Designing a minibinder against an Umezawaea HEPN domain protein

A tryptophan on a helix lies in the middle of this site, with arginines and histidines around it. The target is a HEPN domain-containing protein from Umezawaea, possibly just one domain of it, and the binder is a helical protein of 75 residues. All structures and all shifts in binding, up or down, are computed, and none has been checked by experiment.

Target sequence: MNDRNVLDRLAHVERMLSDARTLDGVRVRCGAWLLRTTLERAVVALCAARCGPNGSMHAMLLSLPRYLDDDVAEDTAQLWHALCRAAHHHDYEIAPTVDELRGWHCDTARLADALLAELPDLLPRPRVEAGSRRRG

Starting binder: MKKALKKLEKLQSKAYNSLQDKNPDERKAWVKSPQAKKLLKQLKKVKKAVKKSGEPPSQQIELALEQTSYMLDQQ

The two are predicted to dock like this:
Amino acid sequence: MNDRNVLDRLAHVERMLSDARTLDGVRVRCGAWLLRTTLERAVVALCAARCGPNGSMHAMLLSLPRYLDDDVAEDTAQLWHALCRAAHHHDYEIAPTVDELRGWHCDTARLADALLAELPDLLPRPRVEAGSRRRG
Amino acid sequence: MKKALKKLEKLQSKAYNSLQDKNPDERKAWVKSPQAKKLLKQLKKVKKAVKKSGEPPSQQIELALEQTSYMLDQQ
């Protein structure tokens, strides 16, 4: 379970976005790369918890509809491909804009939360029951 | 401090170029490479320079240090 690590990386990008003075094209690409790795960690965690051996990122993304709504699985794959292009197009492409990074940050936060919500609950809360019935 | 930060940024840029097309397993292996070890060494140098200054680091320095840490933090 890498829940805190995902949240810490998302908070880092949020700090980057709240201080536009630090965002040149190089930093925007680095931010996109960090979001890509954040999404990858959530996908890998879900796949490892559910089906055992991890395949390639492509194989794991194709498997997501087994655990998630089709729309969420499709959005995750589309975001991953967008982040790969943003991080991969270096030196010969126009860097992504701050607005694009902000959108990807928002999407990564939403999708990582959905992925992490599908991890098996290993916390011993059921004995307390008093708080969280029916909230999943 | 200015020279140490510029060197960190150059090493960070080279690391980014190496990392941008690596999958998770390849990034785990990269962390053990000479390139990653050099980046870690420079990260430590900048951290020491910040401590010696006795002043809190600027936002630019903080973000650079954190970014480097995440590049080296490959589980």

That tryptophan is the target's Trp33, and the binder meets it with Tyr16 and Leu19 from helix 1 and Met71 from helix 4. Helix 4 also lies against the target's His12 and Arg15, while helix 2 reaches its Thr37 and Glu40. Each mutant is made from, and compared with, the best design so far, called the template.

1. N17Y with D73E is predicted to strengthen binding. In helix 1, Asn17 hydrogen-bonds to the target's His90, whereas Tyr17 only grazes its Val26. Near the binder's C-terminus, Glu73 does not keep Asp73's hydrogen bonds and salt bridge with target Asn5 and Arg9. Binder Gln59 gains a hydrogen bond to the backbone of target Arg15, but the contacts hardly explain the improvement. This mutant becomes the template.

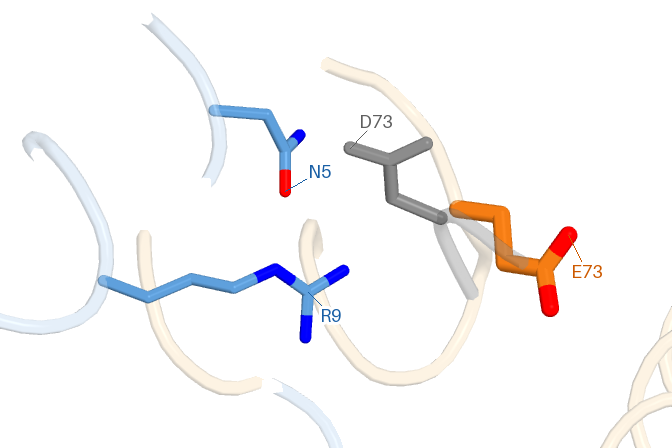
D73E beside target Asn5 and Arg9, with the old side chain gray, the new one orange and target residues blue. These views use one predicted model apiece and draw its polar contacts as dashes; the text follows the consensus of the predictions, so the two can differ.

2. S13A with Q20M is predicted to be harmless but no help, so the template stays. Ser13 in helix 1 has only a fleeting contact to lose. Met20 keeps Gln20's backbone hydrogen bond to target Arg36, which needs no particular side chain, and adds packing on Ala87 and His88. Binder Glu73 also reaches target Asn5 and Arg9, with no net benefit.

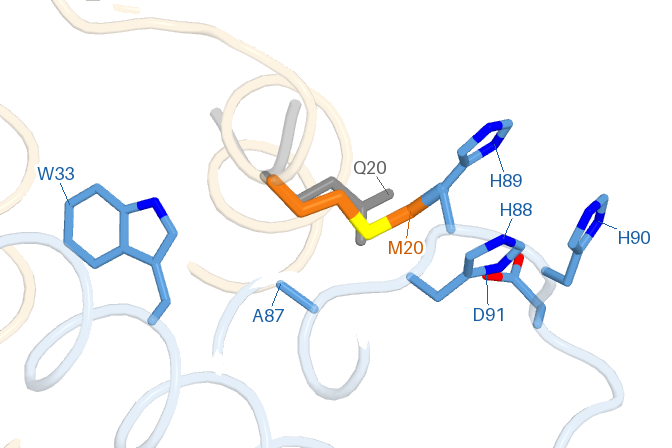
Q20M with target Trp33 and Ala87 through Asp91.

3. With S13T and L63F, predicted affinity is far lower. Thr13 makes no steady contact. Leu63, in helix 4, rests on target His12, Arg15 and Met16; Phe63 loses Met16, and binder Gln59 loses its hydrogen bond. A rigid ring may fit this patch less well than a branched aliphatic side chain.

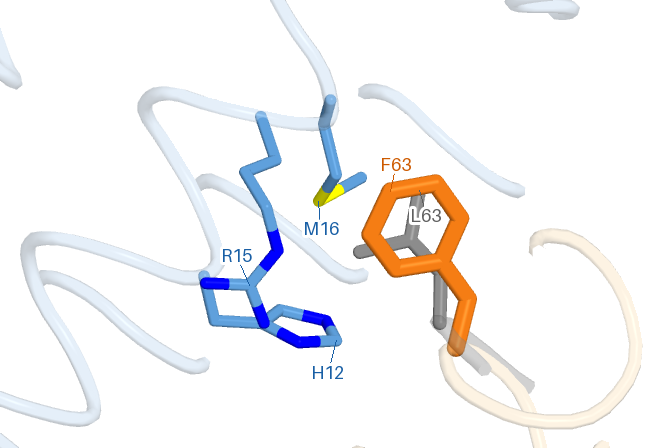
L63F with target His12, Arg15 and Met16.

4. L63Q with Q75G comes out far behind in the prediction. Gln63 still touches target His12 and Met16 but leaves Arg15, and a polar amide is probably a poor replacement on this partly nonpolar surface. The terminal Gly75 gives up a backbone hydrogen bond to target Asn5. Renewed contacts from binder Glu73 do not compensate.

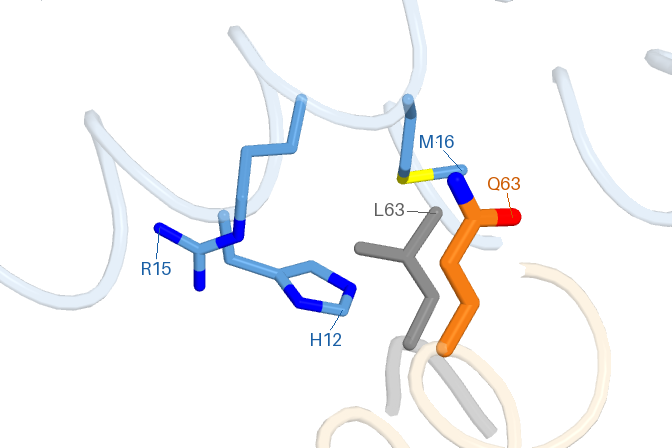
L63Q against target His12, Arg15 and Met16.

5. R27K with M71S is expected to reduce affinity sharply, and the binder can no longer be placed with confidence. The binder's Arg27, in helix 2, lies across target Trp33 and Thr37 and forms a salt bridge with Glu40. Lysine keeps the charge but lacks the flat guanidinium group, and serine is probably too short to reach Trp33 as Met71 does. Either could be responsible.

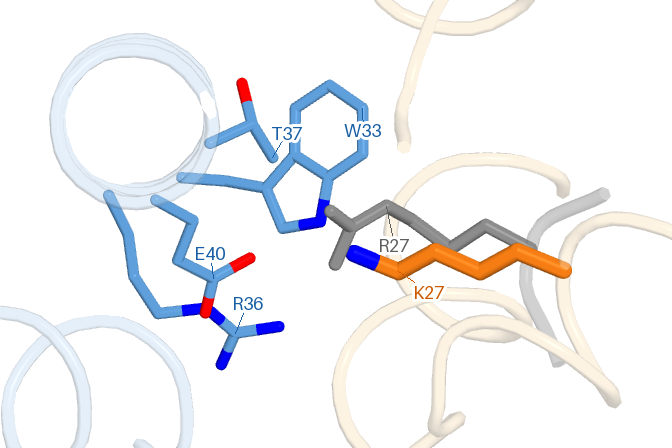
R27K overlaid on the template's pose, with target Trp33, Arg36, Thr37 and Glu40.

6. Y16W with R27A is predicted to be very harmful, and no reliable pose emerges. Tyr16 nestles against target Arg29, Cys30 and Trp33 and hydrogen-bonds to the backbone of Ala87. Tryptophan may be too bulky for that space, while alanine removes both the reach and the charge of binder Arg27.

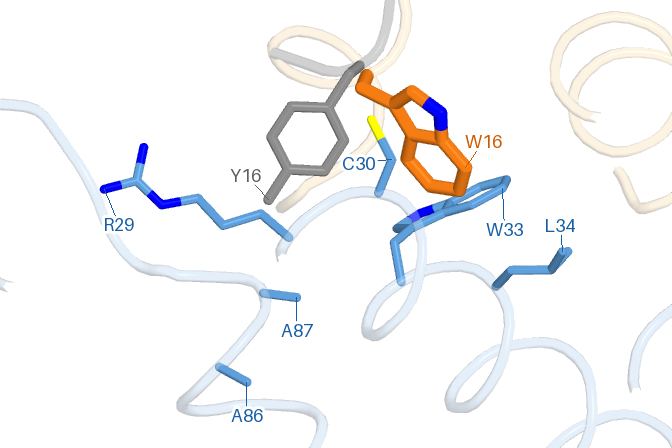
Y16W overlaid on the template's pose, among target Arg29, Cys30, Trp33, Leu34, Ala86 and Ala87.

7. L19R with Y70F is predicted to weaken binding greatly, and the binder docks differently. Leu19 covers target Trp33, whereas Arg19 ends up near the like charge of target Arg9. In helix 4, Tyr70 packs against target Asp8, Arg9, His12 and Leu34 and hydrogen-bonds to the Asp8 backbone; Phe70 now lies on His12 and Trp33. Replacing a nonpolar contact with a charge looks the more disruptive change.

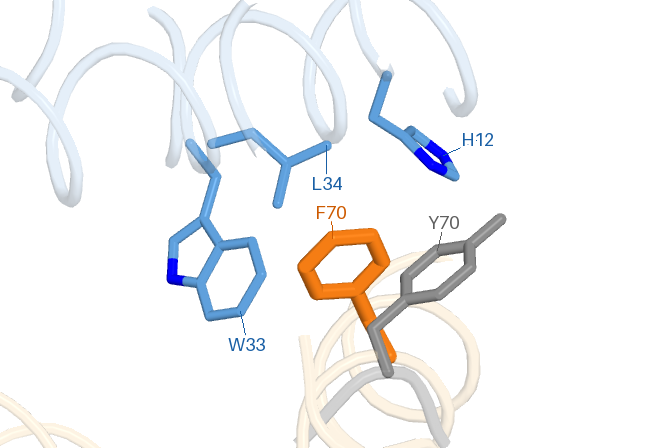
Y70F with target His12, Trp33 and Leu34, the old binder overlaid on the new pose.

8. For Y16E with Y70R, predicted affinity falls steeply and the pose becomes uncertain. Both mutations exchange a well-packed ring for a flexible charged side chain. The binder presumably loses much of its nonpolar grip around target Trp33 and Leu34.

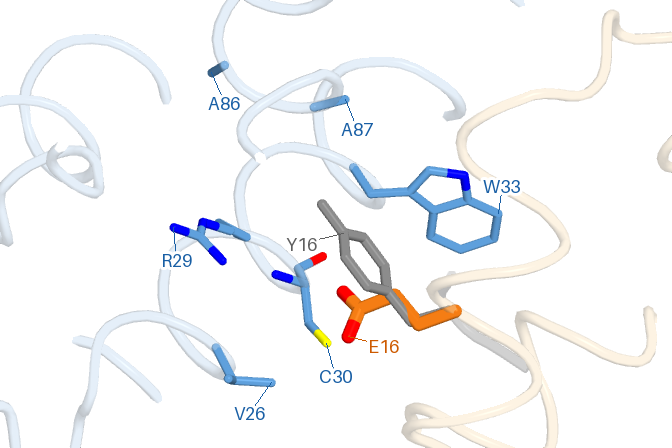
Y16E overlaid on the template's pose, near target Val26, Arg29, Cys30, Trp33, Ala86 and Ala87.

9. L19V with R27E falls far behind in the prediction. The shorter Val19 scarcely reaches target Trp33. Glu27 turns binder Arg27's apparent repulsion with target Arg36 into a salt bridge, but gives up the contacts with Trp33, Thr37 and Glu40. The new ion pair seems a poor exchange for everything the two mutations remove.

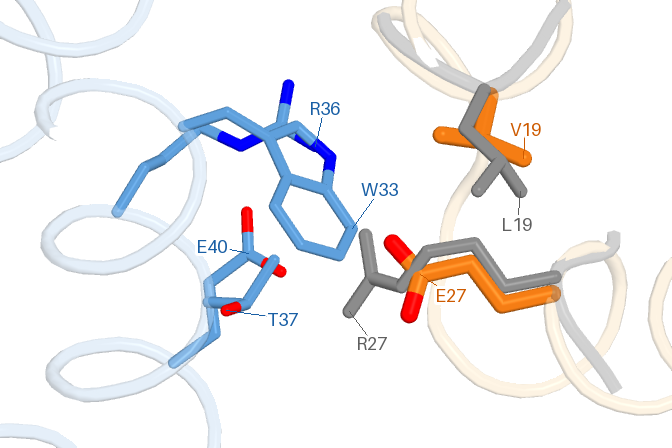
R27E and L19V with target Trp33, Arg36, Thr37 and Glu40.

10. L19K with K22R is expected to reduce affinity severely. Lys19 finds no steady partner in place of target Trp33. In the following loop, Arg22 loses the backbone hydrogen bond that Lys22 makes to target Arg36, and binder Arg27 slips off Thr37. Losing the leucine may loosen this whole corner.

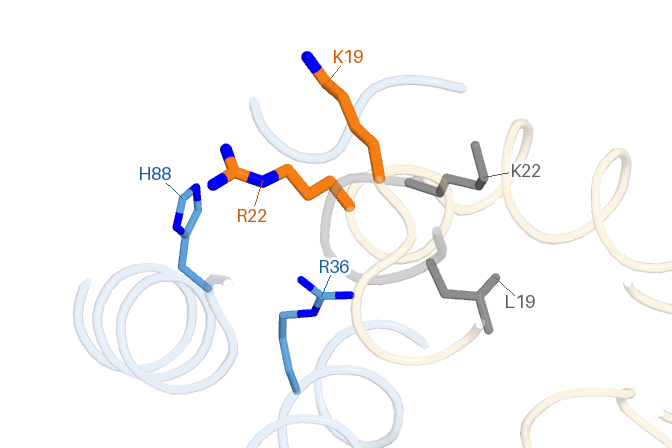
K22R and L19K with target Arg36 and His88, the old binder overlaid on the new pose.

11. Q12I with Y70F is predicted to be helpful. In helix 1, Ile12 trades Gln12's hydrogen bond to the target's Arg27 for a light touch on its Cys30. Phe70 loses the hydroxyl's bond to target Asp8 but keeps the ring's packing, and binder Gln67 settles onto target Leu34. A less polar interface may suit this region. Since Phe70 is tolerated here, L19R is the likelier culprit in mutant 7. Both mutations enter the template.

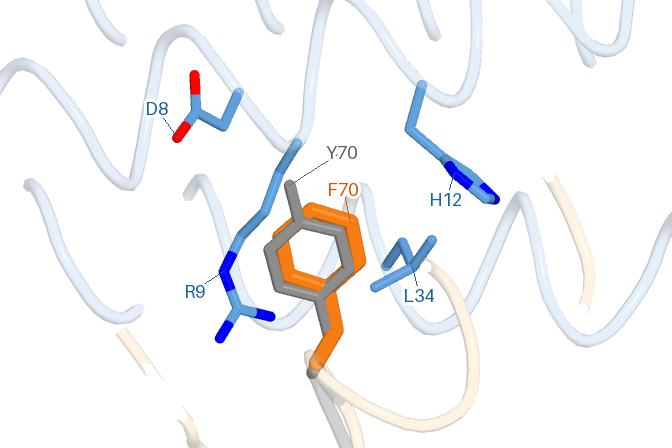
Y70F with target Asp8, Arg9, His12 and Leu34.

12. Predicted affinity is lower for S13F with L63A. Phe13 makes new contacts with target Val26, Arg27 and Cys30, but Ala63 retains only a trace of the leucine's packing. Binder Gln67 leaves target Cys30 and Leu34 for a hydrogen bond to His12. The new ring may offset part of the loss, though the two effects cannot be separated.

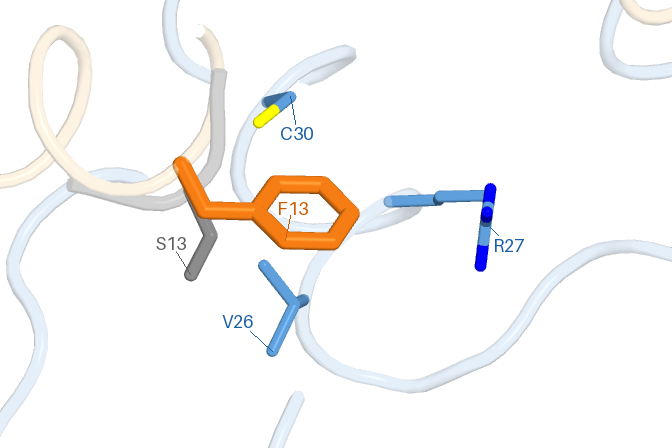
S13F with target Val26, Arg27 and Cys30.

13. R27K with F70S is predicted to be very harmful, leaving no dependable pose. Lysine again stands in for the binder's arginine over target Trp33, and serine probably leaves a gap where Phe70 lies between target His12 and Leu34.

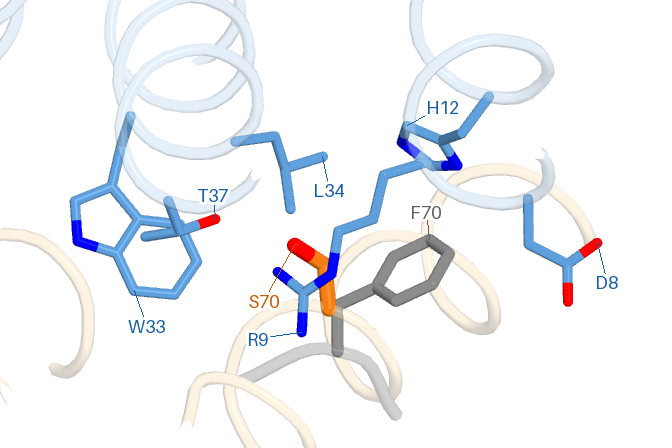
F70S overlaid on the template's pose, with target Asp8, Arg9, His12, Trp33, Leu34 and Thr37.

14. Y17K with D21F leaves predicted affinity about the same, and the template stands. Tyr17, which in this template rests on target His89, gives way to a lysine that just brushes Asp91. In the binder's loop, Phe21 keeps Asp21's packing on target His88 without its hydrogen bond. This edge of the site appears to accept quite different chemistry.

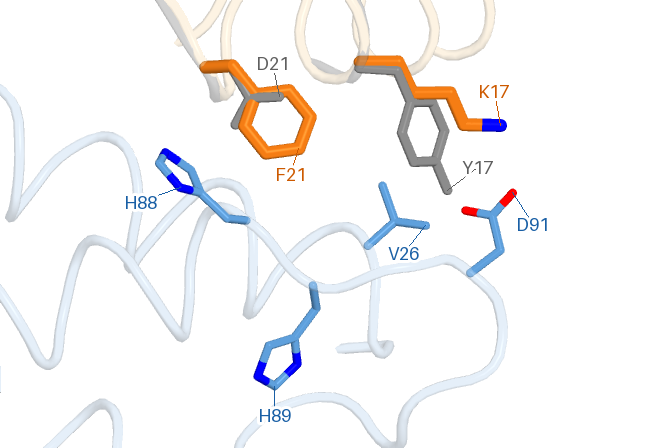
Y17K and D21F with target Val26, His88, His89 and Asp91.

15. L19A with F70K is predicted to weaken binding drastically, and the model cannot settle on a pose. Alanine is probably too small to cover target Trp33, and lysine replaces a packed ring with a positive charge where target Arg9 lies close by.

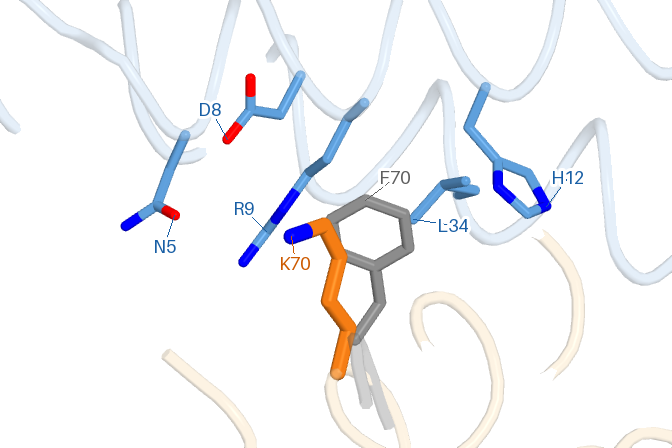
F70K with target Asn5, Asp8, Arg9, His12 and Leu34.

16. Y16F with Q20K comes out level in the prediction and is not carried forward. Phe16 loses target Ala87 but stays against Arg29, Cys30 and Trp33, suggesting that the ring matters more than the hydroxyl. Lys20 drops Gln20's contacts with target His88 and His89 while keeping the backbone bond to Arg36.

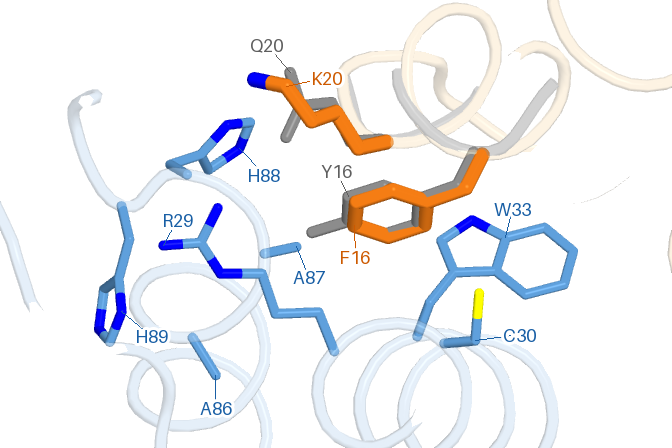
Y16F and Q20K with target Arg29, Cys30, Trp33 and Ala86 through His89.

17. F70Y with Q75M is predicted to be harmless, without displacing the template. Tyr70 still packs on target Arg9, His12 and Leu34, and the terminal Met75 only skims the surface. Either ring seems to serve at position 70, which hints that Ile12 contributes to the gain in mutant 11, although it is never tested alone.

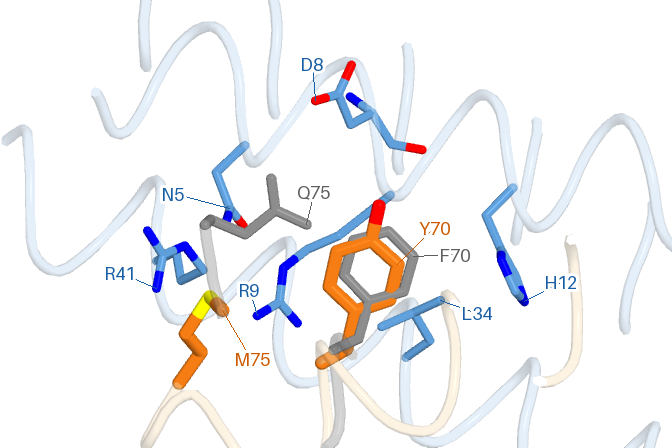
F70Y and Q75M with target Asn5, Asp8, Arg9, His12, Leu34 and Arg41.

18. E9K with M71R is expected to reduce affinity greatly, and the docking becomes unreliable. Binder Glu9, in helix 1, forms a salt bridge with the target's Arg27, which lysine would repel. Arg71 puts another positive charge where methionine meets target Trp33. Both plausibly sit badly on an arginine-rich surface.

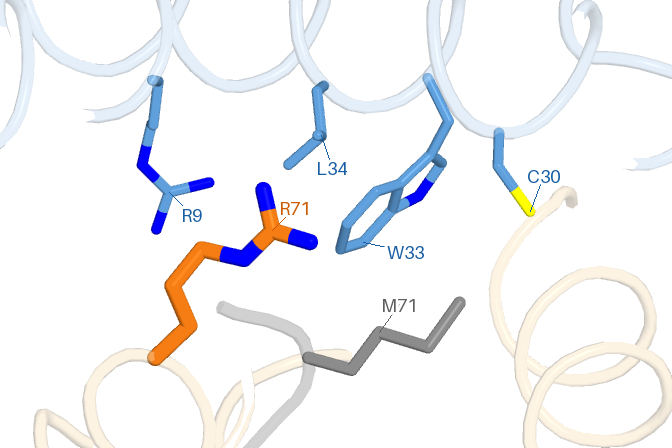
M71R overlaid on the template's pose, with target Arg9, Cys30, Trp33 and Leu34.

19. With Y16Q and L19P, predicted affinity is much lower and the binder shifts to another pose. Gln16 hydrogen-bonds to target Arg9, Trp33 and Arg36, but abandons the tyrosine's place beside Arg29 and Cys30. Pro19 leaves Trp33 and may also distort helix 1. The new polar contacts apparently cannot replace the original packing.

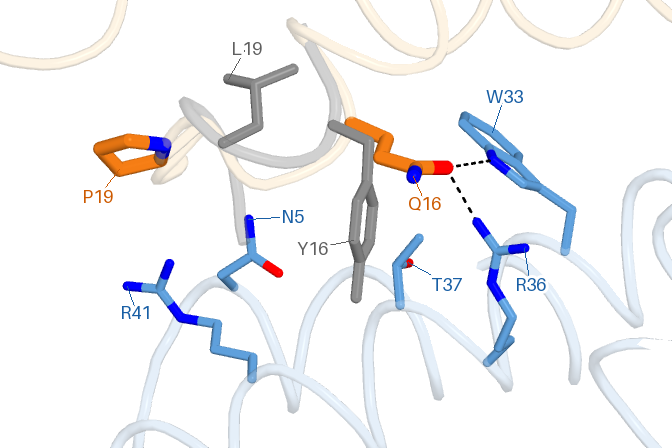
Y16Q and L19P with target Asn5, Trp33, Arg36, Thr37 and Arg41, the old binder overlaid on the new pose.

The best design is mutant 11, carrying Q12I, N17Y, Y70F and D73E. It comes out far ahead of the start in the prediction, with a confidently modelled interface.

Final binder: MKKALKKLEKLISKAYYSLQDKNPDERKAWVKSPQAKKLLKQLKKVKKAVKKSGEPPSQQIELALEQTSFMLEQQ

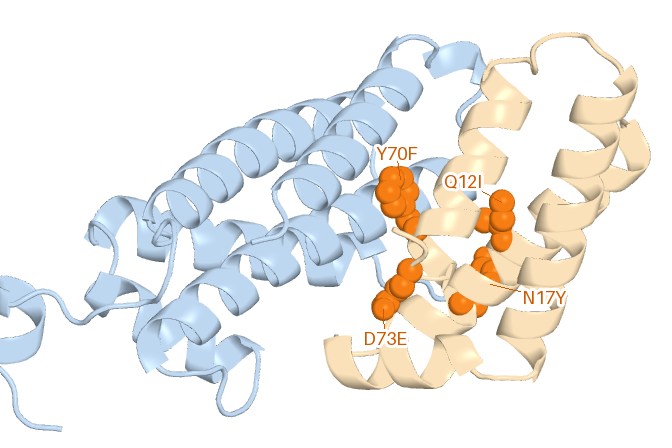
The final complex, target pale blue and binder pale orange, with side chains that differ from the start as orange spheres.

The predictions favor a binder that encloses target Trp33, using tyrosine or phenylalanine at binder position 16, leucine at 19, arginine at 27 and methionine at 71. Binder Arg27 also pairs with target Glu40, and neither lysine nor glutamate appears to substitute. Along helix 4, they favor leucine at 63 against target His12, Arg15 and Met16, and phenylalanine or tyrosine at 70 against Arg9, His12 and Leu34. Binder Glu9, Glu62 and Glu66 supply salt bridges to target arginines, while positions 17, 20 and 21 tolerate varied side chains. Because mutations come in pairs, these individual preferences are inferences. The predictions argue against shrinking the packed residues, making the nonpolar ones polar or charged, or giving up their packing for a new hydrogen bond or salt bridge.